Fitting a minibinder to an acidic strand surface

How does a small helical protein grip a surface where oily and aromatic side chains lie among aspartates and glutamates? The nonpolar patches need covering, but any charged or polar group buried along the way needs a new partner to replace water. That is the problem posed by this site, built from the strands and loops of an Imm33 domain-containing immunity protein from an uncultured Capnocytophaga species.

The target sequence: MTNSICEAFHSAYVPIEENAPVICIGSLSEAPIYGSKITDWDENGEEFSIWYLTFGEEVAEETPEEVLTVTELLQQRPILSDFLHLEADFCFIIEADGSYDVFKDS

The starting binder, 66 residues long: QRSEEAEESARRIREMLVPVREAVRVMDEESARRFLERLLEENEASSAEAPFLRNEFKMRMRRRRR

Modelled complex:
Amino acid sequence: MTNSICEAFHSAYVPIEENAPVICIGSLSEAPIYGSKITDWDENGEEFSIWYLTFGEEVAEETPEEVLTVTELLQQRPILSDFLHLEADFCFIIEADGSYDVFKDS
Amino acid sequence: QRSEEAEESARRIREMLVPVREAVRVMDEESARRFLERLLEENEASSAEAPFLRNEFKMRMRRRRR
Repeated sequence: MTNSICEAFHSAYVPIEENAPVICIGSLSEAPIYGSKITDWDENGEEFSIWYLTFGEEVAEETPEEVLTVTELLQQRPILSDFLHLEADFCFIIEADGSYDVFKDS
Repeated sequence: QRSEEAEESARRIREMLVPVREAVRVMDEESARRFLERLLEENEASSAEAPFLRNEFKMRMRRRRR
């Protein structure tokens, strides 16, 4: 399975679970949206990848982070549905007007 | 439960992101990159934190260039 973002930027299509956690920093209504797919390790040393998203140009010091499921996140920001299927090491920027940029680290 | 570890890591990331954003705003790219690496070293950024902050730096610097 593919989608236009994965195809356009030469990413394999990665299925994601509706319950998958996404780390969100900032107010979900803000723009730009900055996304980065980061490799992390659990308590058992097993490798996994997780999306880190930051919202807005200014990062307020008092805004708490939230861990949302993919389903919860997409209910609030459905534009993200095309981007979360990118493979590890991809980053994206989505502007308030819906324009975007996608790149892989390096 | 598991979110507690993720929330703690995200909190440290948020704290480091503030000075990174400021460096991207006010410094030339080379100076900002050196600032980022010093910040990561001084805070003993973890194997998850460092790649995230480097990616944030790249994304924000890429946006700034436009």

The binder meets the target mainly through helices 1 and 3. Each round makes substitutions in the running best, which at first is this starting design. All structures and binding changes here come from a prediction model's assessment of each interface, and none is measured.

Problem: How does the variant with R14K, R21V and M59I bind compared with the running best?

Solution: It is predicted to bind far more weakly, with no reliable pose. In helix 1, R14 forms a salt bridge with target E65 and touches I25, while R21 rests on target E58. In helix 3, M59 covers target Y34, G35, C91, I93 and F103. All three replacements have less reach, but their effects cannot be separated.

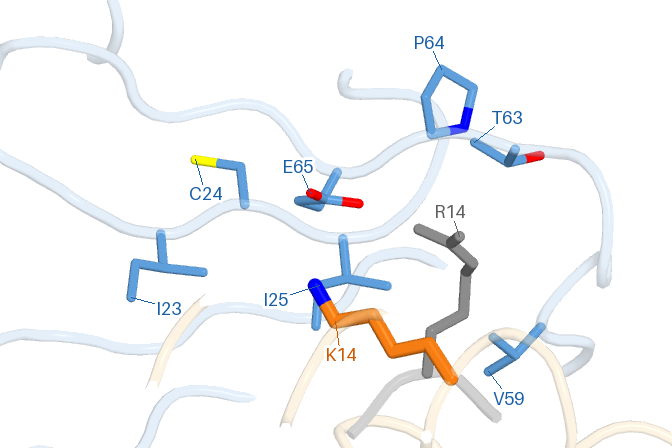
R14K near target I25 and E65, with the old side chain in gray, the new one in orange and target residues in blue. Throughout, dashed lines are the polar contacts of just the one model drawn; the description keeps to bonds found in a majority of the models.

Problem: Is the combination of E8H, R11K and R14K affinity-enhancing, affinity-reducing or neutral?

Solution: Strongly affinity-reducing, in the prediction. Binder E8 has no steady contact and R11 only grazes target E65, so suspicion falls again on R14K. Lysine keeps the charge but lacks arginine's broad guanidinium group, which may be what holds E65.

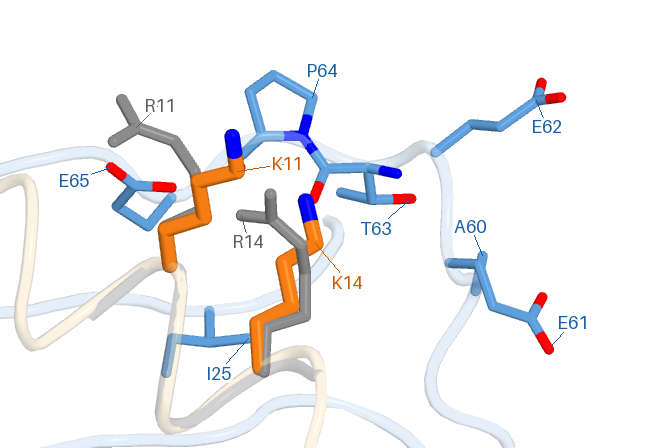
R14K and R11K beside target I25, E61 and E65.

Problem: Do R63Q and R66Q strengthen or weaken the complex?

Solution: They greatly weaken the modelled complex. At the end of helix 3, R63 pairs with target E57 and E95 and lies against P32 and Y34. The binder's tail adds a bridge from R66 to E95. Glutamine can hydrogen-bond but is uncharged, so this acidic patch probably misses its positive partners.

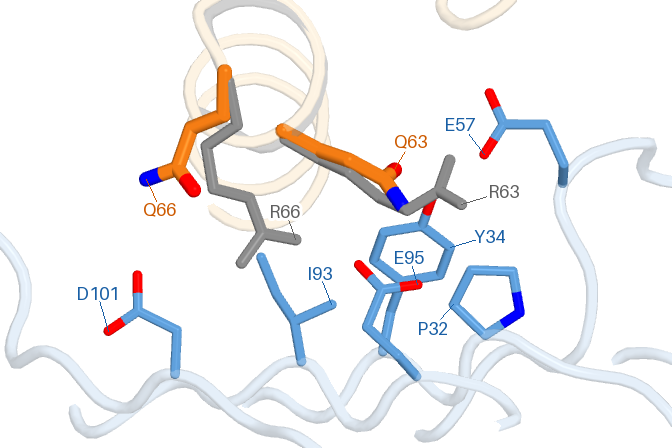
R63Q and R66Q near target Y34, E57 and E95.

Problem: Do F52W, E56S and K58L compromise binding?

Solution: Yes, severely, as the model sees it. In helix 3, F52 sits on target I38 and Y52, E56 hydrogen-bonds to target T54, and K58 pairs with target D105. Tryptophan may be too bulky, serine too short, or leucine a poor neighbor for a carboxylate. No dependable pose emerges to settle it.

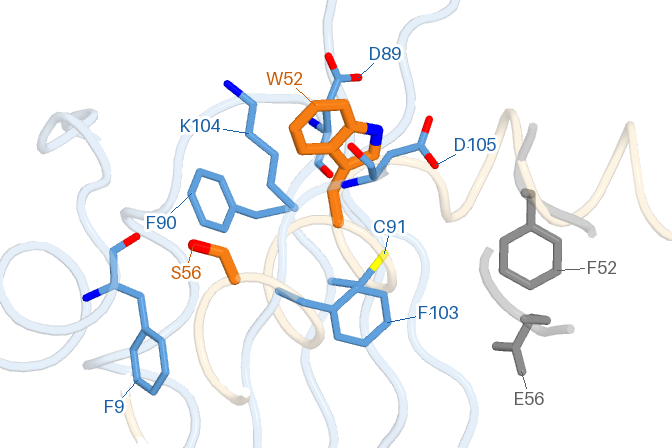
F52W and E56S, shown with target F90, C91 and F103.

Problem: What would you expect A6E, E8V and L17F to do to binding?

Solution: Weaken it sharply, going by the prediction. In helix 1, A6 lies just off target I23 and V67, E8 has no regular partner, and L17 touches target V59. A charge beside nonpolar residues and a large ring in leucine's place are both plausible costs.

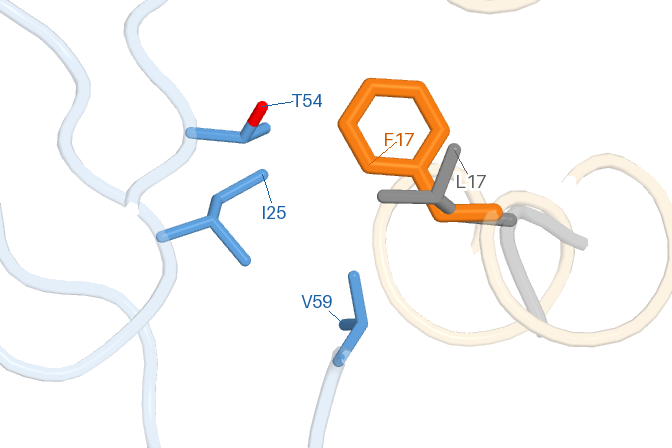
L17F among target I25, T54 and V59.

Problem: Suppose A48G, P51R and N55I are introduced. What happens?

Solution: Predicted binding falls steeply. Along helix 3, A48 touches target D40, P51 brushes target I38, and N55 hydrogen-bonds to target S36 beside C91. Isoleucine's side chain cannot make that bond, although the other two substitutions could also alter how the helix begins.

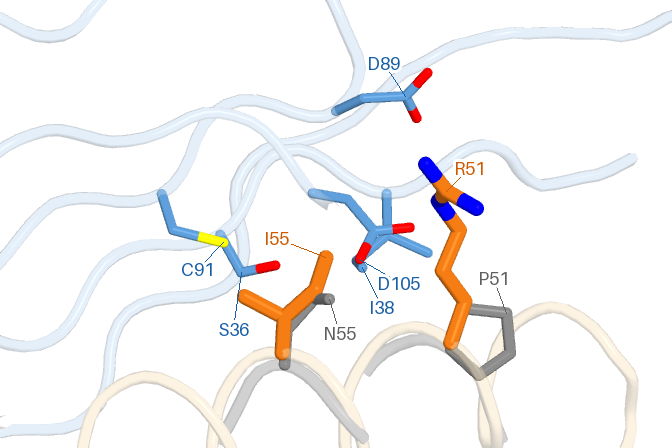
P51R and N55I near target S36, I38 and C91.

Problem: How does the variant with E7A, E8K and K58R compare with the running best?

Solution: Its computed binding is far weaker. Binder E7 only skims target E65 and V67, E8 has no steady contact, and K58 lies on target F103 while pairing with D105. Arginine could in principle keep that pair, so the contacts do not explain the loss.

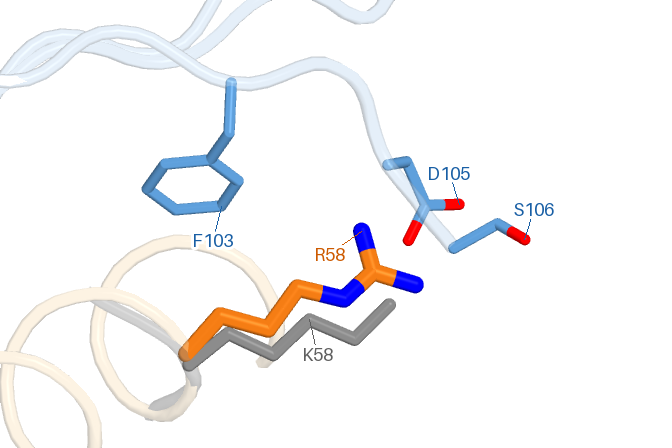
K58R beside target F103 and D105.

Problem: How would you classify A48I, F52Y and R62E together?

Solution: As affinity-enhancing, by prediction, and all three enter the running best. Where alanine touched only target D40, I48 also reaches target I38 and Y52. The binder's new Y52 keeps phenylalanine's packing, adds target S36, and hydrogen-bonds to target T54. Tyrosine seems well suited here, offering a ring for the nonpolar surface and a hydroxyl for its polar edge.

Binder E62 stays on target F103 but gives up arginine's bridge to D101, which is evidently dispensable in this combination. Helix 1 also gains contacts with target I25, V59 and E61. No single substitution can claim the improvement.

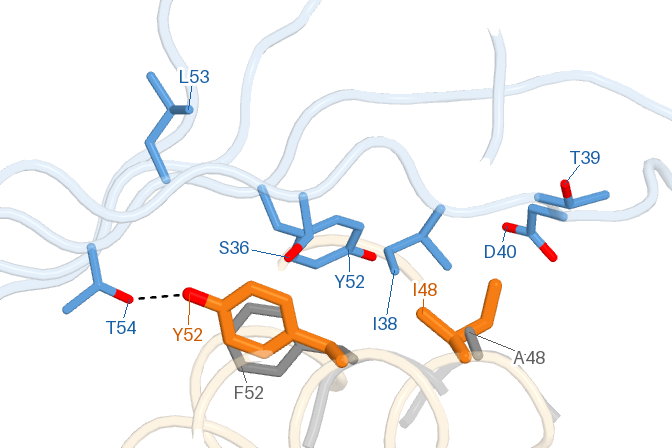
F52Y and A48I against target S36, I38, D40, Y52 and T54.

Problem: Do R21Y, I48G and E56M make the complex stronger or weaker?

Solution: Much weaker in the model, which finds no convincing pose. The substitutions remove binder R21's salt bridge to target E58, the packing of binder I48, and the carboxylate through which binder E56 bonds to target T54. Since E56S also appeared in a large loss, that bond is a reasonable suspect.

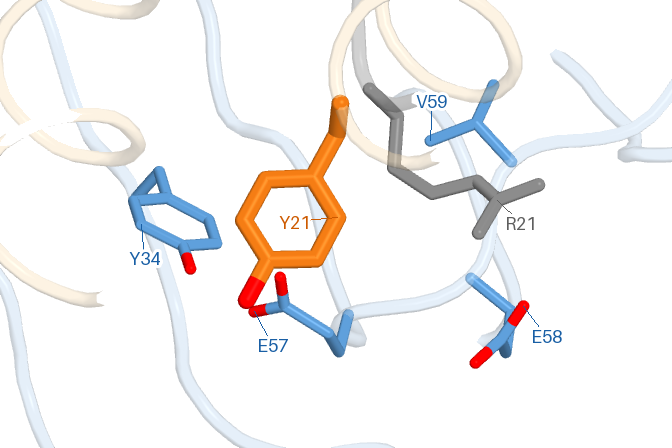
R21Y near target E57, E58 and V59.

Problem: Is binding compromised by A6D, S9R and N55I?

Solution: Yes, the expected loss is large. In helix 1, A6 and S9 make only glancing contact with target I23 and Y52 respectively, and both become larger and charged. N55I again removes the hydrogen bond to target S36, a feature shared with round 6.

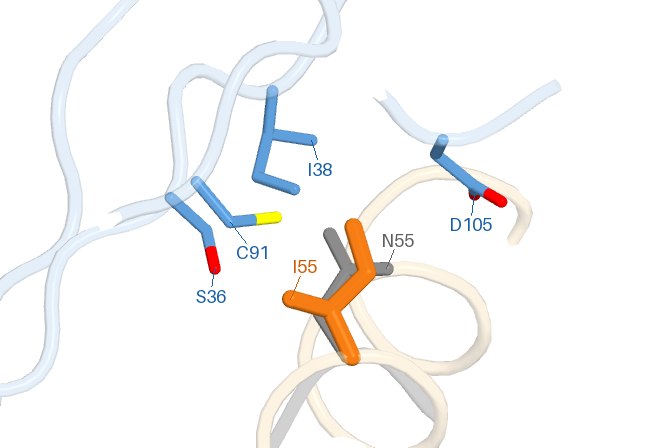
N55I beside target S36 and C91.

Problem: What, if anything, should I48G and R60Y do to binding?

Solution: Little or nothing, the prediction says, so the running best stays. Binder G48 nearly loses touch with target I38, D40 and Y52. Binder Y60 keeps arginine's packing on target Y34 but loses its salt bridge and backbone hydrogen bond to E57.

Elsewhere, binder A6 and E7 settle onto target V67, and binder R21 trades its bridge to target E58 for a bond to the backbone of G56. Binder E62 and R63 each lose some packing. Gains and losses may cancel, but glycine at 48 is tolerable here.

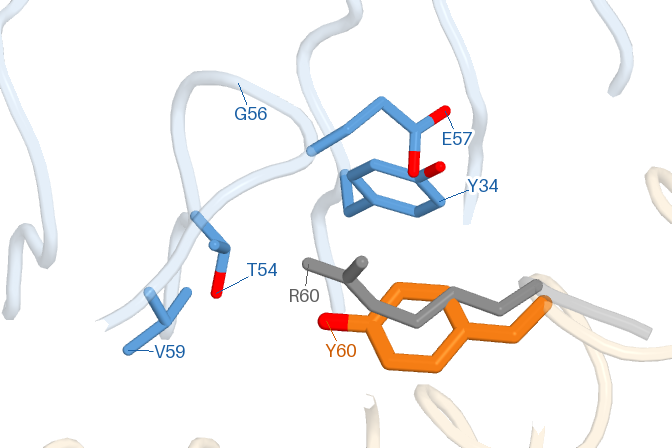
R60Y near target Y34, G56 and E57.

Problem: If R2P, S47R and P51R go into the binder, what follows?

Solution: A large drop in predicted binding. Near the binder's N terminus, R2 pairs with target D42 and touches target F48, and proline cannot keep the charge pair. Binder S47, in the loop before helix 3, grazes target T39. P51R recurs from round 6 and puts a long, charged side chain beside nonpolar target I38.

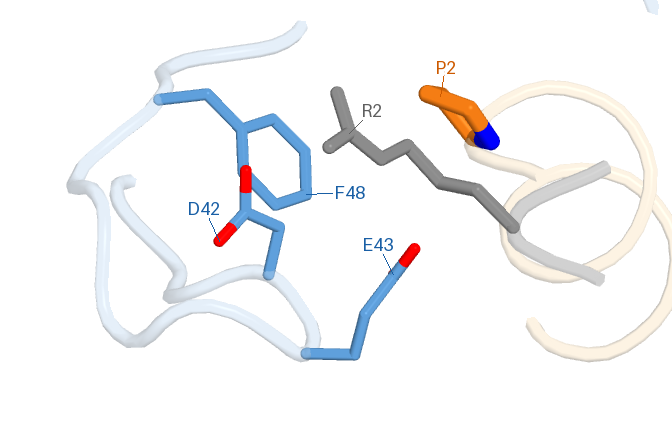
R2P near target D42, E43 and F48.

Problem: How well does the variant with A6D and P51R bind relative to the running best?

Solution: Far more weakly, as modelled. Binder A6 and P51 only brush target I23 and I38, yet the pose becomes unreliable. Either site may lack room for a charged group, and proline may help shape the start of helix 3. A light contact is no guarantee that a position is free to change.

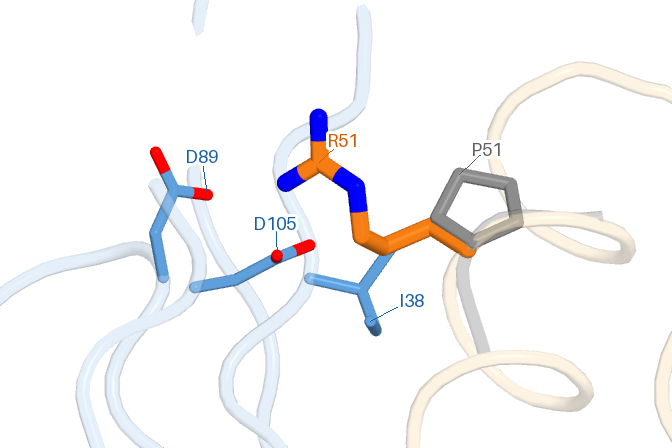
P51R near target I38, D89 and D105.

Problem: Is the pair R21Y and M27L affinity-enhancing, affinity-reducing or neutral?

Solution: It is predicted to enhance affinity, and both substitutions join the running best. Binder Y21 still lies on target E58 and V59, without arginine's salt bridge. A broad ring may serve better than a charge against this loop. Binder P51 now packs against target I38, while R14 loses its packing on target E61. Binder position 27, in a loop, has no steady contact before or after, though an indirect effect is possible. The result suggests that R21Y alone does not explain round 9.

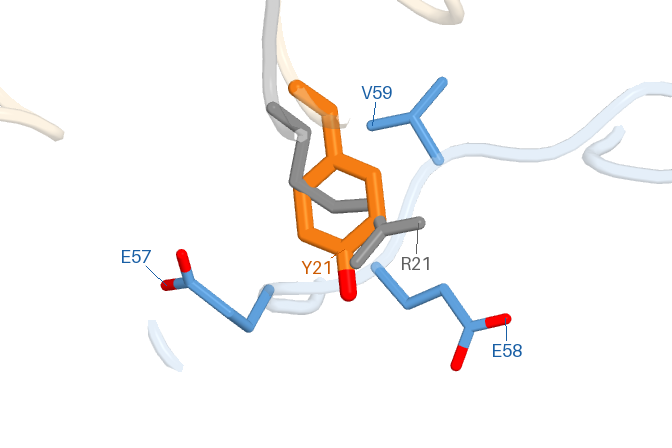
R21Y against target E57, E58 and V59.

Problem: Do S47R, M59I and R60Y strengthen the complex or weaken it?

Solution: They weaken it greatly in the prediction. Binder R47 gains a salt bridge to target D40 and packs against W41. However, I59 keeps target Y34, I93 and F103 but loses C91, and Y60 loses arginine's hold on both Y34 and E57. Branched isoleucine may fit less well than flexible methionine, and a few new contacts elsewhere do not make up the deficit.

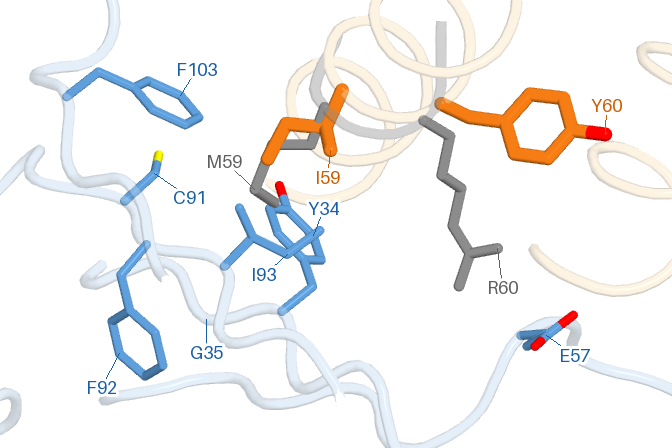
M59I and R60Y near target Y34, E57, C91 and I93.

Problem: Do R2P, S47R and I48G compromise binding?

Solution: No, predicted binding improves, and all three are carried into the running best. Binder R2 has no steady contact by now, and neither does proline. Where serine only grazed the target, R47 lies against W41, as arginine's flat, charged end often does with aromatic rings. Binder G48 gives up most of isoleucine's packing on target I38, D40 and Y52, perhaps letting the neighboring loop adjust.

Credit cannot be divided, but round 12 also had R2P and S47R. That points toward P51R as the trouble there, although the background differs.

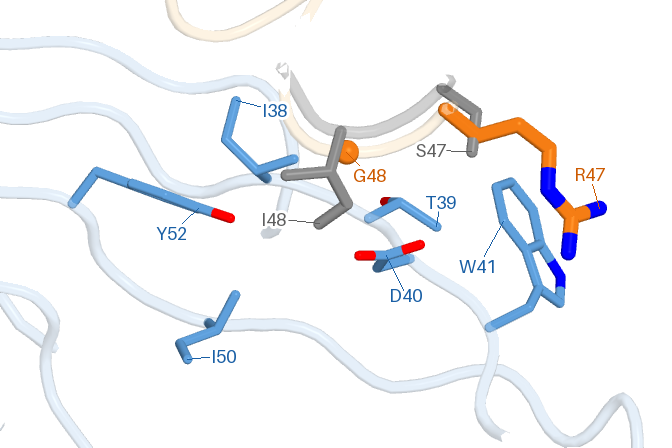
I48G and S47R near target I38, D40, W41 and Y52.

Problem: What effect would you expect from N55I and R60Y?

Solution: A much weaker complex is predicted, with no settled pose. Binder N55 bonds to target S36 and binder R60 to target E57, so helix 3 loses two polar anchors at once. R60Y was tolerated in round 11, whereas every variant with N55I fares badly, making asparagine the likelier necessity.

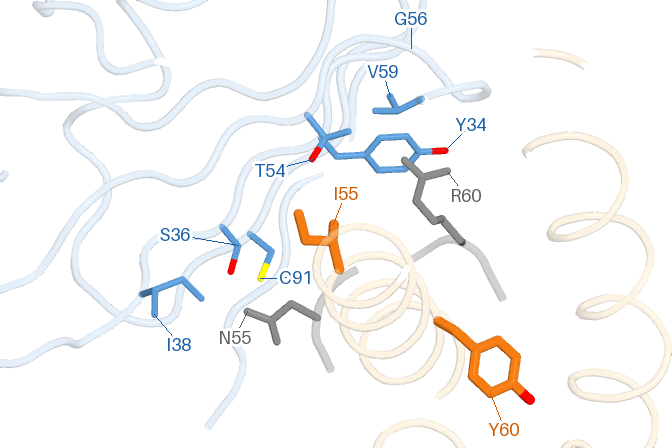
N55I and R60Y near target Y34, S36 and C91.

Problem: Suppose the binder takes Y21R, E56A and M59I. What happens to binding?

Solution: It is expected to weaken greatly. Binder Y21, now spread across target E57, E58 and V59, reverts to arginine. Alanine at 56 cannot hydrogen-bond to target T54, and isoleucine disturbs binder M59's seat on target Y34 and C91. Each could contribute.

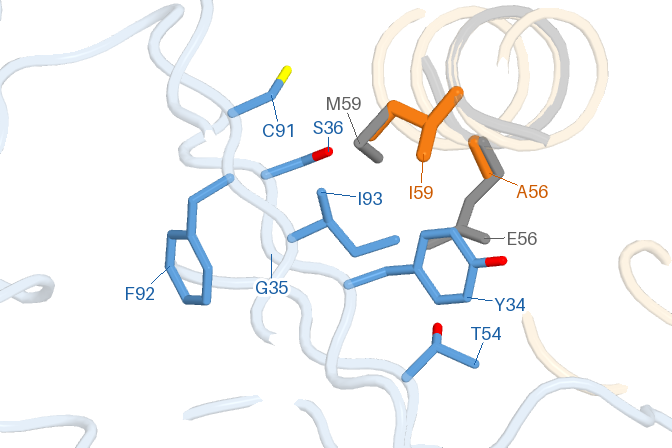
M59I and E56A near target Y34, T54 and C91.

The best design overall comes from round 16 and is predicted to bind far better than the start, with a confidently modelled interface. It carries R2P, R21Y, M27L, S47R, A48G, F52Y and R62E.

Its sequence: QPSEEAEESARRIREMLVPVYEAVRVLDEESARRFLERLLEENEASRGEAPYLRNEFKMRMERRRR

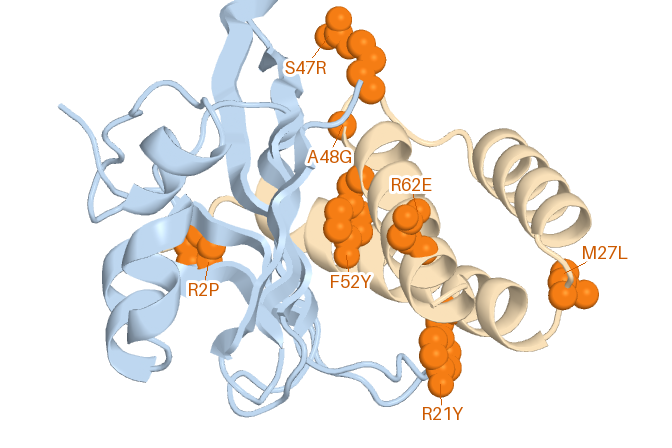
The whole final complex, with the target in pale blue, the binder in pale orange and side chains that differ from the start as orange spheres.

What does this target want? Because substitutions come in groups, the answer is an inference about what the predictions favor. On helix 1, they favor arginine at 14 for target E65 and the nearby loop backbone, aliphatic residues at 13, 17 and 18 for target I25 and V59, and tyrosine at 21 along the target loop from E57 to V59. Binder position 6 seems best kept small and uncharged.

Around helix 3, they favor arginine at 47 on target W41, alongside glycine at 48, and proline at 51 on target I38. Binder Y52, N55 and E56 supply hydrogen bonds to target S36 and T54, while methionine at 59 covers target Y34 and C91. Binder K58, R60 and R63 meet target D105, E57 and E95, with R60 replaceable in one setting.

The predictions disfavor variants that put lysine at 14, acids at 6, arginine at 51 or isoleucine at 55 or 59, and those that replace E56 or neutralize R63 and R66 together. Even on this acidic target, positive charge appears to help only where it fits, and the hydrogen bonds among the nonpolar contacts are worth preserving.